Engineer: The target is mitochondrial protein Mmf1 from leotiomyceta: MSKARTPIRTQKAPLPPPFLSQGMIAGDLVYCSGQVGVDPNTGKMVEGPIQNRAKQVLQNLGAVLEAGGSSLQDVVKVNIFLADMGDFTAVNEVYSSFFADPKPARTCVAVKTLPLGTDVEIECSGLVTRDNRNSRL

The starting antibody Fv is: VH: EVQLVQSGAEVKKPGSSVKVSCKASGGNFRNSENSWVRQAPGQGLEWMGGIFLLLDSLNYAQKFQGRVTITADESTSTAYMELSSLRSEDTAVYYCARIDWDGYIATPSWGQGTLVTVSS VL: NFMLTQPHSVSESPGKTVTISCTRSSGEIEMNDSYWYQQRPGSAPTTVIYREKFRPSGVPDRFSGSIDSSSNSASLTISGLKTEDEADYYCQSDDRSTGISVFGGGTKLTVL

In silico complex, binder last:
Amino acid sequence: MSKARTPIRTQKAPLPPPFLSQGMIAGDLVYCSGQVGVDPNTGKMVEGPIQNRAKQVLQNLGAVLEAGGSSLQDVVKVNIFLADMGDFTAVNEVYSSFFADPKPARTCVAVKTLPLGTDVEIECSGLVTRDNRNSRL
Amino acid sequence: EVQLVQSGAEVKKPGSSVKVSCKASGGNFRNSENSWVRQAPGQGLEWMGGIFLLLDSLNYAQKFQGRVTITADESTSTAYMELSSLRSEDTAVYYCARIDWDGYIATPSWGQGTLVTVSS
Amino acid sequence: NFMLTQPHSVSESPGKTVTISCTRSSGEIEMNDSYWYQQRPGSAPTTVIYREKFRPSGVPDRFSGSIDSSSNSASLTISGLKTEDEADYYCQSDDRSTGISVFGGGTKLTVL
């Protein structure tokens, strides 16, 4: 494995601002930036209950993982950041449908504020299981 | 809403310099890309350079390297472009353009343009 | 050091759809940002598409942007053409590694 870091950029997740990458490949892992519930096709925060944003967050992470040769099923660690721990059960309802056994390791904490004033942000890291970097897709 | 207001039209002699200002109201000046674009009469848009204070980024198009200086004054939310050793070919409308960032959200804007006429 | 190539002019009838292309000569268009600007005679440009596909507030949804990795190009599509859409259109793309940006030569859209 190369010692280099390889940035990930995909149109299937919200395009990153100039001061971060959507994800990075290093060694056997894809490291994803935290995602919020922005729809990559509209560029706008998904409205409605927190479940809608959590779903979009996990879809965005899935897109970044896929572009890096990983998938949600290859995830080893998840960090969940909530504006209010009272939303723990609502977020878990959505979260549980995205991960099969064995479940990834996980941290969930409440924070004072999140980007764009949203109520949920999630980041993850997953194993690279497919080598499709030569195809450049 | 971010508004960009540029300094007024100028008439200059060959060999002199011009400094055009672009004052922003609204947005986060430090977390914005501030670019300068010119348009000669009957011609297309031409990127001159840009500054992004948060990233300590300052870049110039090769054509203008050595003649253009782009600066910014955060305390007044004003970007500047100075073009030296003016020639008649530098007669153009000079625009400032800006992208303000708030997380993943970008807000683009353009100034009204500043006509610089270089004549003897 | 790259170029963006646009057709000099395009024309189409009111109510129809037009697509304006912008082909990048080197470097991957999908790895860099792309923008579209509208300019009417005597006016400053206005942004109609930023970052490949997003519309600023106030730009009608009949304006859409896309990129195509295989042809290394960006496209502006205007559906339901109106006479008010008659203008010059410019694409812009950057090089994230150098911080340099480039404009295409512009396309005059005529609505017949």

Where do they meet?

Analyst: The structures here are computed, so every effect on binding is a prediction, not a measurement. HC and LC mark the antibody's heavy and light chains, each numbered sequentially; unmarked residues are the target's.

HC Phe52, HC Leu55, HC Trp101 and HC Tyr104 cover a proline-rich loop, Pro14 to Leu20. LC Asp33 and LC Glu52 form salt bridges with Arg9, while LC Phe54 lies against Pro40, Thr42 and Gly43.

Engineer: What do HC Asp102→Glu and LC Phe54→Tyr do?

Analyst: The variant ranks about level with the start, which remains the reference, the best design so far. The new hydroxyl can reach the Pro40 backbone and the longer acid meets Leu116, without a net gain.

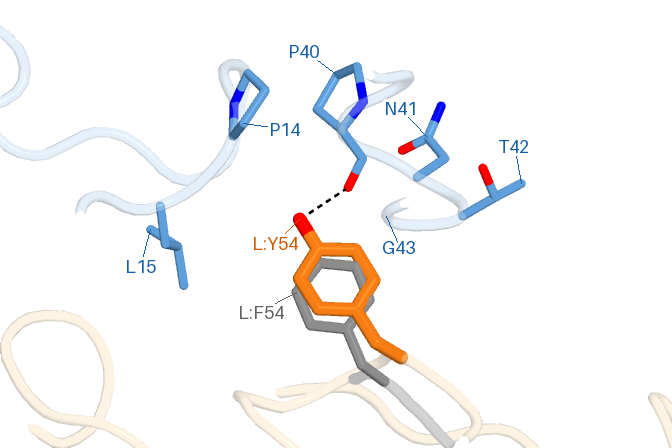
LC Phe54→Tyr near Pro40, Thr42 and Gly43, with the old side chain gray, the new one orange and target residues blue. Here and below, any dashes link polar atoms that lie close in one sampled model; some don't hold up in repeat predictions, and the text doesn't count them.

Engineer: And HC Gly103→Tyr with LC Phe54→Tyr?

Analyst: This pair is predicted to improve binding and becomes the reference. Where glycine offered little, HC Tyr103 in CDR-H3 rests against Val36, Pro115 and Leu116 and hydrogen-bonds to Glu121 and the Gly34 backbone. LC Tyr54 again bonds to Pro40. Filling that space probably helps, though the edits share the credit.

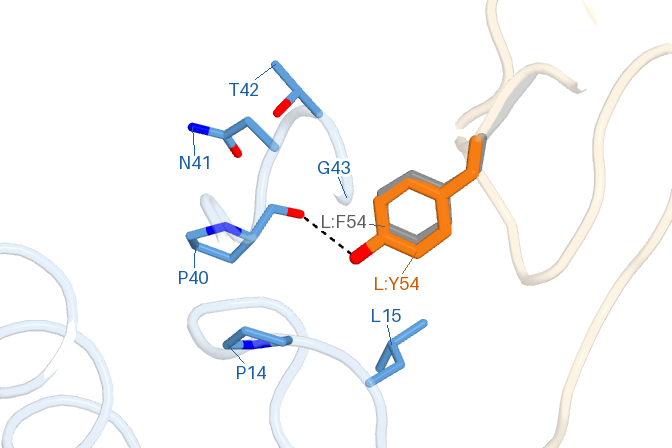
LC Phe54→Tyr beside Leu15, Pro40 and Gly43.

Engineer: What about HC Ile105→Asn and LC Glu52→Asp?

Analyst: The variant ranks higher, and both edits carry forward. HC Asn105 still touches Leu116, and the shorter acid keeps its links to Arg9, Gln11 and Leu15. Nearby in CDR-L2, LC Tyr54 gains packing and a backbone hydrogen bond with Leu15, suggesting a closer fit.

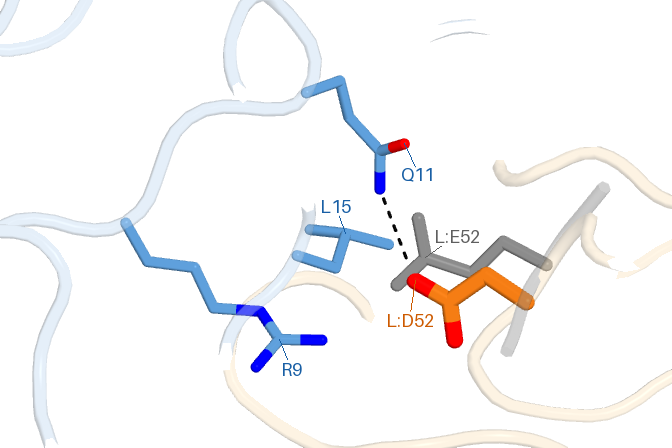
LC Glu52→Asp with Arg9, Gln11 and Leu15.

Engineer: How do HC Leu54→Ser, HC Pro108→Val and LC Asn32→His fare?

Analyst: Together they are predicted to improve binding, giving a new reference. LC His32 makes a backbone hydrogen bond with Arg9. HC Ser54 gives up contact with Phe19, and HC position 108 has no lasting contact either way, so the source of the gain is unclear.

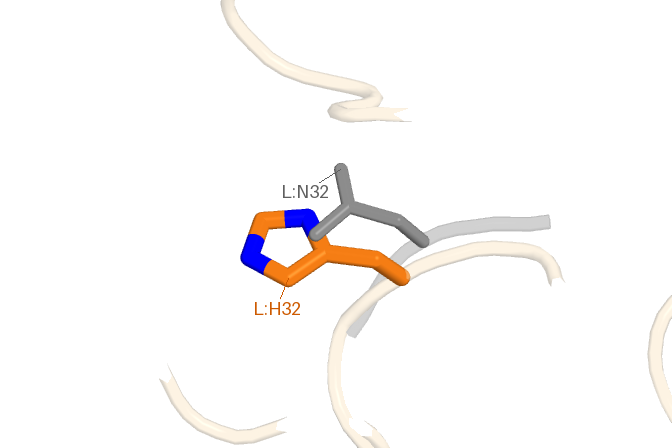
LC Asn32→His, with no target residue near enough to draw.

Engineer: What follows from HC Tyr103→Phe and LC Tyr54→Asp?

Analyst: That variant ranks lower. HC Phe103 retains Pro115 and Leu116 but loses Val36 and, lacking a hydroxyl, the Gly34 bond. LC Asp54 holds none of the tyrosine's contacts. Either loss could explain the drop.

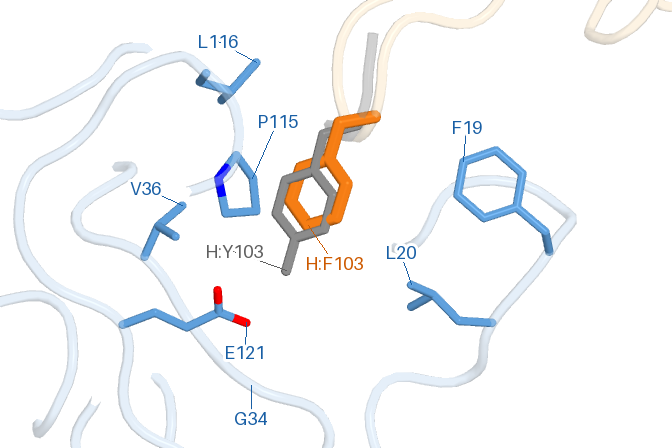
HC Tyr103→Phe among Gly34, Val36, Pro115 and Leu116.

Engineer: And HC Leu55→Trp with HC Tyr103→Leu?

Analyst: They are predicted to impair binding. Despite its bulk, HC Trp55 keeps Phe19 but loses Pro18. HC Leu103 loses Gly34 and Val36, much as phenylalanine does, so hydrophobicity alone may be insufficient there.

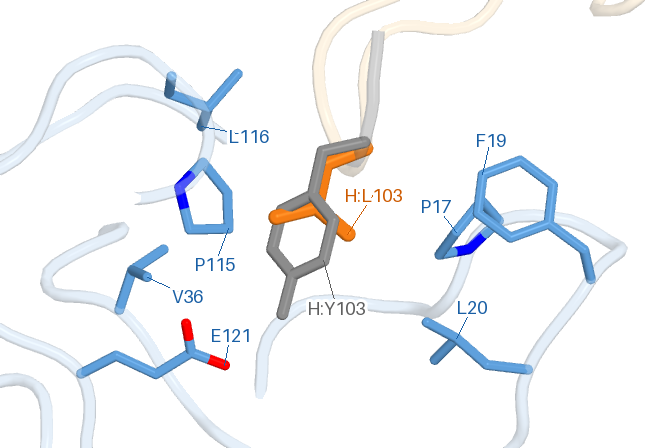
HC Tyr103→Leu near Val36, Pro115 and Leu116.

Engineer: What about LC Asp52→Glu and LC Tyr54→Glu?

Analyst: The pair ranks lower. LC Glu52 preserves the Arg9 salt bridge but drops the Gln11 hydrogen bond. LC Glu54 merely grazes Gly43. A flexible acid seems a poor substitute for a ring spanning the Leu15 and Pro40 loops.

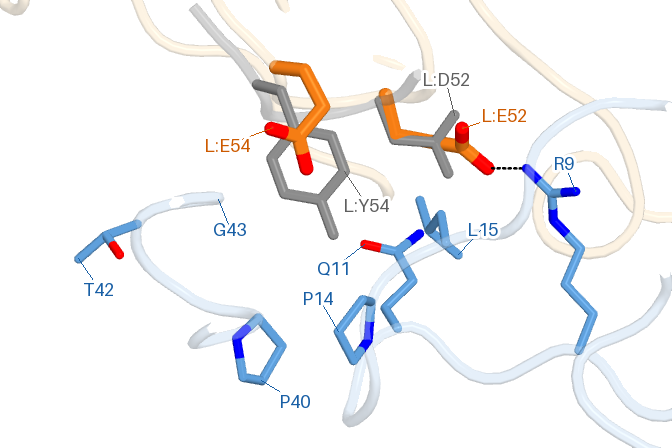
LC Tyr54→Glu and LC Asp52→Glu with Arg9, Gln11, Leu15 and Pro40.

Engineer: Suppose the edits are HC Tyr103→Arg and LC Tyr54→Pro.

Analyst: The variant ranks far lower. No reliable bound arrangement emerges, so contacts cannot explain it. Charge in a largely nonpolar site and proline's backbone constraint are both plausible costs.

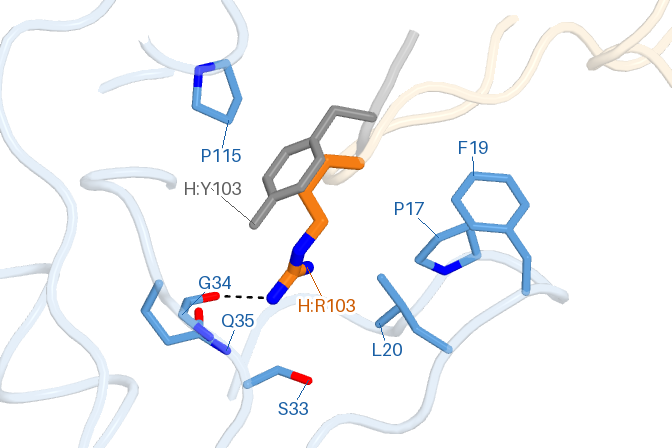
HC Tyr103→Arg near Phe19, Leu20, Gly34 and Pro115.

Engineer: What do LC Asp52→Arg and LC Arg96→Trp do?

Analyst: They are predicted to impair binding sharply. Reversing the charge at LC position 52 removes a salt bridge to Arg9. LC Trp96 leans on Arg9, relieving a pairing of like charges, but forfeits the bond to the Leu20 backbone. The lost polar contacts probably outweigh the new packing.

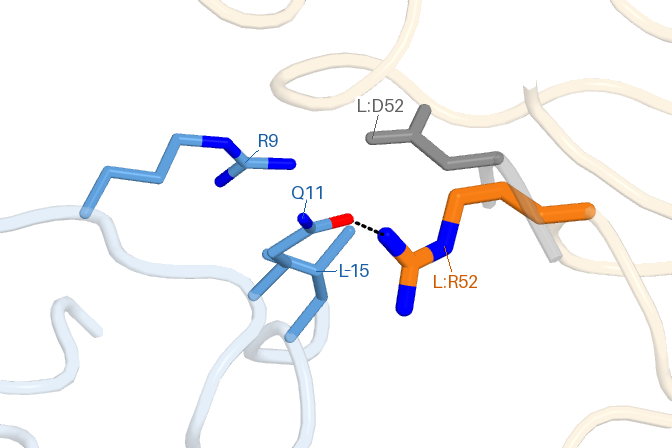
LC Asp52→Arg beside Arg9, Gln11 and Leu15.

Engineer: And HC Tyr103→Val, LC Arg51→Trp and LC Arg96→Met?

Analyst: This combination ranks much lower. HC Val103 reaches only Pro115. Replacing the arginines removes hydrogen bonds to the Pro16 and Leu20 backbones. LC Trp51 now covers Leu15 to Pro17 while HC Tyr104 loses that stretch, suggesting that one ring displaces the other.

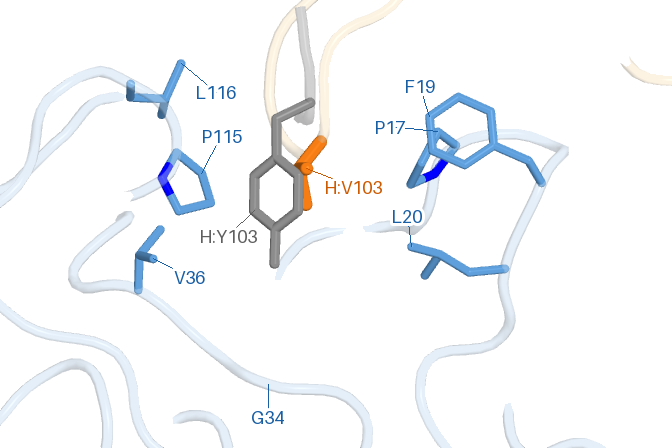
HC Tyr103→Val with Gly34, Val36, Pro115 and Leu116.

Engineer: How about HC Asp56→Gly, HC Ala106→Pro and LC Tyr54→Phe?

Analyst: These are predicted to impair binding greatly. LC Phe54 keeps Thr42 and Gly43 but loses the bonds to the Leu15 and Pro40 backbones. Neither HC position has a stable target contact, yet CDR-H3 loses its hold on Gly34, Leu20 and, through HC Asn105, a Leu116 contact. The missing hydroxyl or altered loop shapes could be responsible.

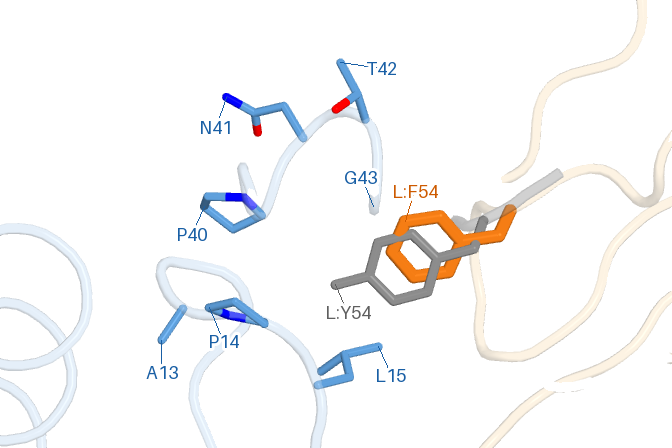
LC Tyr54→Phe near Leu15, Pro40, Thr42 and Gly43.

Engineer: What happens with HC Tyr104→Arg and LC Lys53→Tyr?

Analyst: The result ranks far lower. HC Arg104 trades broad packing along the proline-rich loop for bonds to the Pro14 and Gly34 backbones. Aromatic faces suit proline rings, so that is probably a poor exchange. LC Tyr53 also loses lysine's bonds to the Gln11 and Pro40 backbones, and LC Asp52 loses its salt bridge.

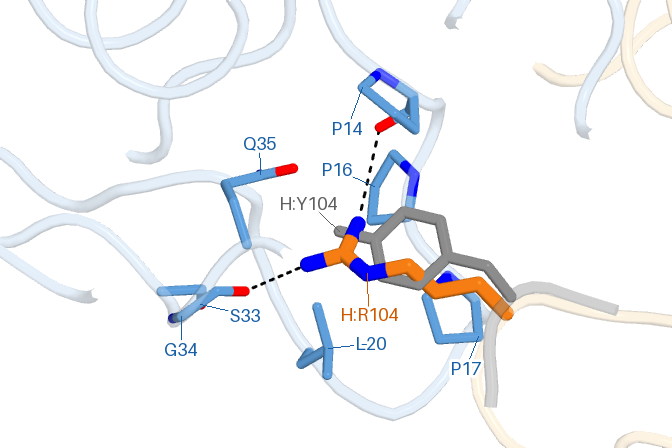
HC Tyr104→Arg among Pro14, Pro16, Pro17 and Gly34.

Engineer: And LC His32→Asn with LC Thr98→Ser?

Analyst: Predicted binding is essentially unchanged, and the reference stays. Asparagine makes the same backbone bond with Arg9, so that bond does not need histidine. Neither side chain at LC position 98 engages the target steadily.

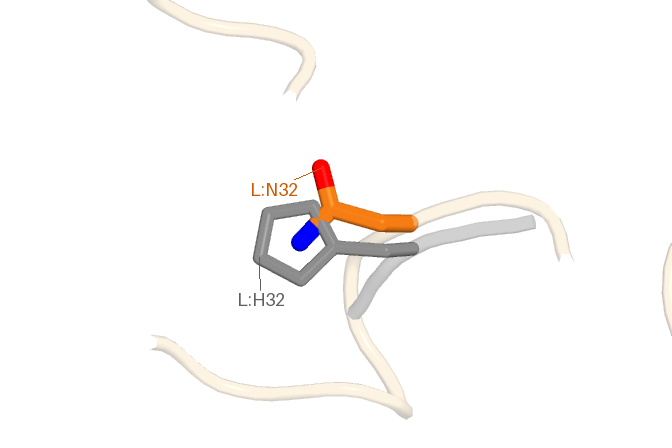
LC His32→Asn, with no target residue within drawing range.

Engineer: What about LC Asp52→Glu with LC Tyr54→Phe?

Analyst: This variant ranks much lower. The Arg9 salt bridge survives, but the edited positions lose their hydrogen bonds to Gln11, Leu15 and Pro40. CDR-H3 also sheds contacts without being edited, which suggests that CDR-L2 helps seat it.

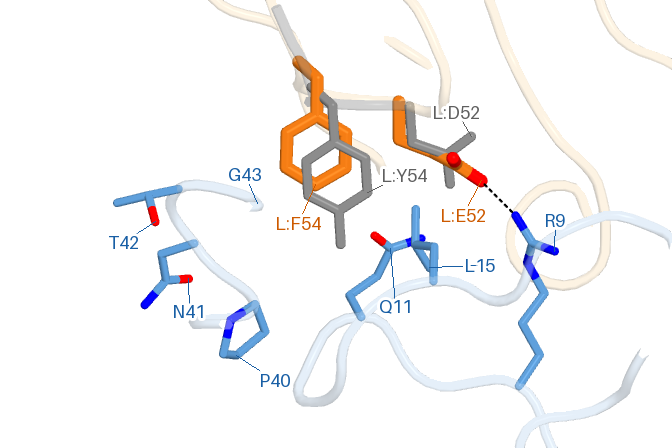
LC Tyr54→Phe and LC Asp52→Glu beside Arg9, Gln11, Leu15 and Pro40.

Engineer: How do HC Tyr103→Gly, HC Asn105→Ile and LC Tyr54→Phe fare?

Analyst: Restoring these starting residues is predicted to impair binding severely. HC Gly103 vacates the Val36 and Pro115 site, HC Ile105 only brushes Leu116 and Gly43, and LC Phe54 again lacks the backbone bonds. This fits a role for both tyrosines without separating them.

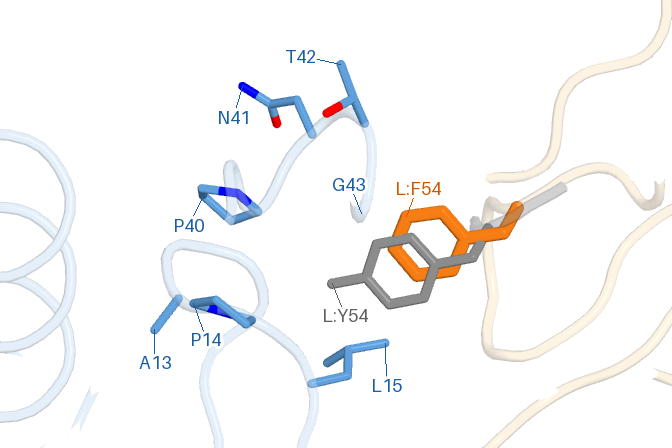
LC Tyr54→Phe with Leu15, Pro40 and Thr42.

Engineer: And LC Glu28→Leu with LC Asp94→Glu?

Analyst: The variant ranks higher and becomes the reference. LC Leu28 in CDR-L1 settles against Arg136, where glutamate had no lasting contact, perhaps using the nonpolar stem of the arginine. LC position 94 stays out of steady contact, though it could contribute indirectly.

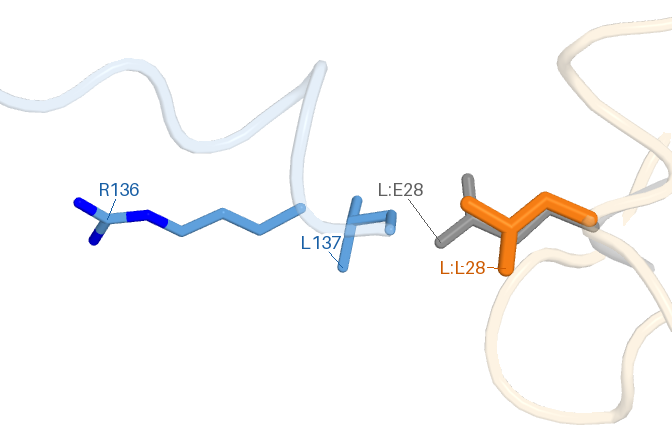
LC Glu28→Leu beside Arg136 and Leu137.

Engineer: What do HC Tyr104→Met and LC Arg96→Gln do?

Analyst: They are predicted to impair binding. HC Met104 touches Pro14 and Val38 but releases the rest of the proline-rich loop. LC Gln96 hydrogen-bonds to Arg9 instead of placing a like charge beside it, yet loses the bonds to the Pro16, Pro17 and Leu20 backbones. Holding that loop appears to matter more.

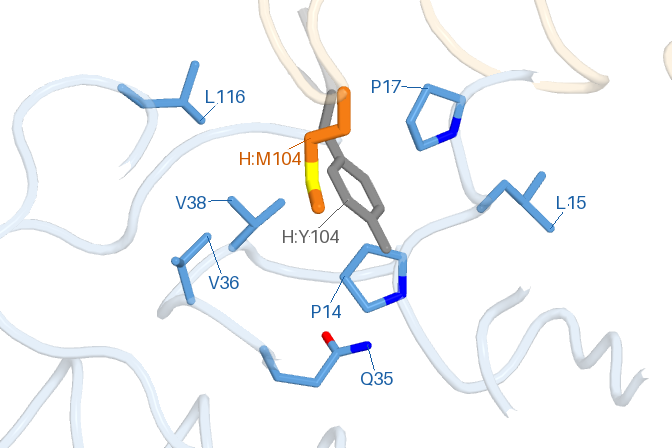
HC Tyr104→Met near Pro14, Leu15, Pro17 and Val38.

Engineer: Which design is best overall?

Analyst: The reference carrying HC Leu54→Ser, Gly103→Tyr, Ile105→Asn and Pro108→Val, with LC Glu28→Leu, Asn32→His, Glu52→Asp, Phe54→Tyr and Asp94→Glu. It ranks far higher than the start, and its interface is predicted with confidence.

Its sequence is: VH: EVQLVQSGAEVKKPGSSVKVSCKASGGNFRNSENSWVRQAPGQGLEWMGGIFLSLDSLNYAQKFQGRVTITADESTSTAYMELSSLRSEDTAVYYCARIDWDYYNATVSWGQGTLVTVSS VL: NFMLTQPHSVSESPGKTVTISCTRSSGLIEMHDSYWYQQRPGSAPTTVIYRDKYRPSGVPDRFSGSIDSSSNSASLTISGLKTEDEADYYCQSEDRSTGISVFGGGTKLTVL

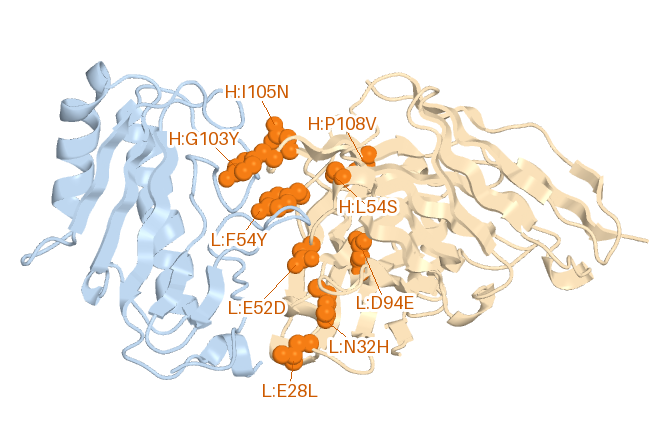
The whole final complex, with the target pale blue, the binder pale orange and side chains that differ from the start as orange spheres.

Engineer: What does this target want from a binder?

Analyst: Because the edits come in groups, individual preferences are inferences. The predictions favor tyrosine at HC 103 against Val36, Pro115 and Leu116, at HC 104 along the proline-rich loop, and at LC 54, linking the Leu15 and Pro40 backbones. They also favor acids around Arg9, with aspartate at LC 52, and possibly leucine at LC 28 beside Arg136. LC Arg51, LC Lys53 and LC Arg96 supply long hydrogen-bond donors for the target's backbone.

They disfavor stripping those tyrosines of their rings, losing the hydroxyl at HC 103 or LC 54, putting positive charge at LC 52, and replacing the LC arginines merely because they sit near Arg9.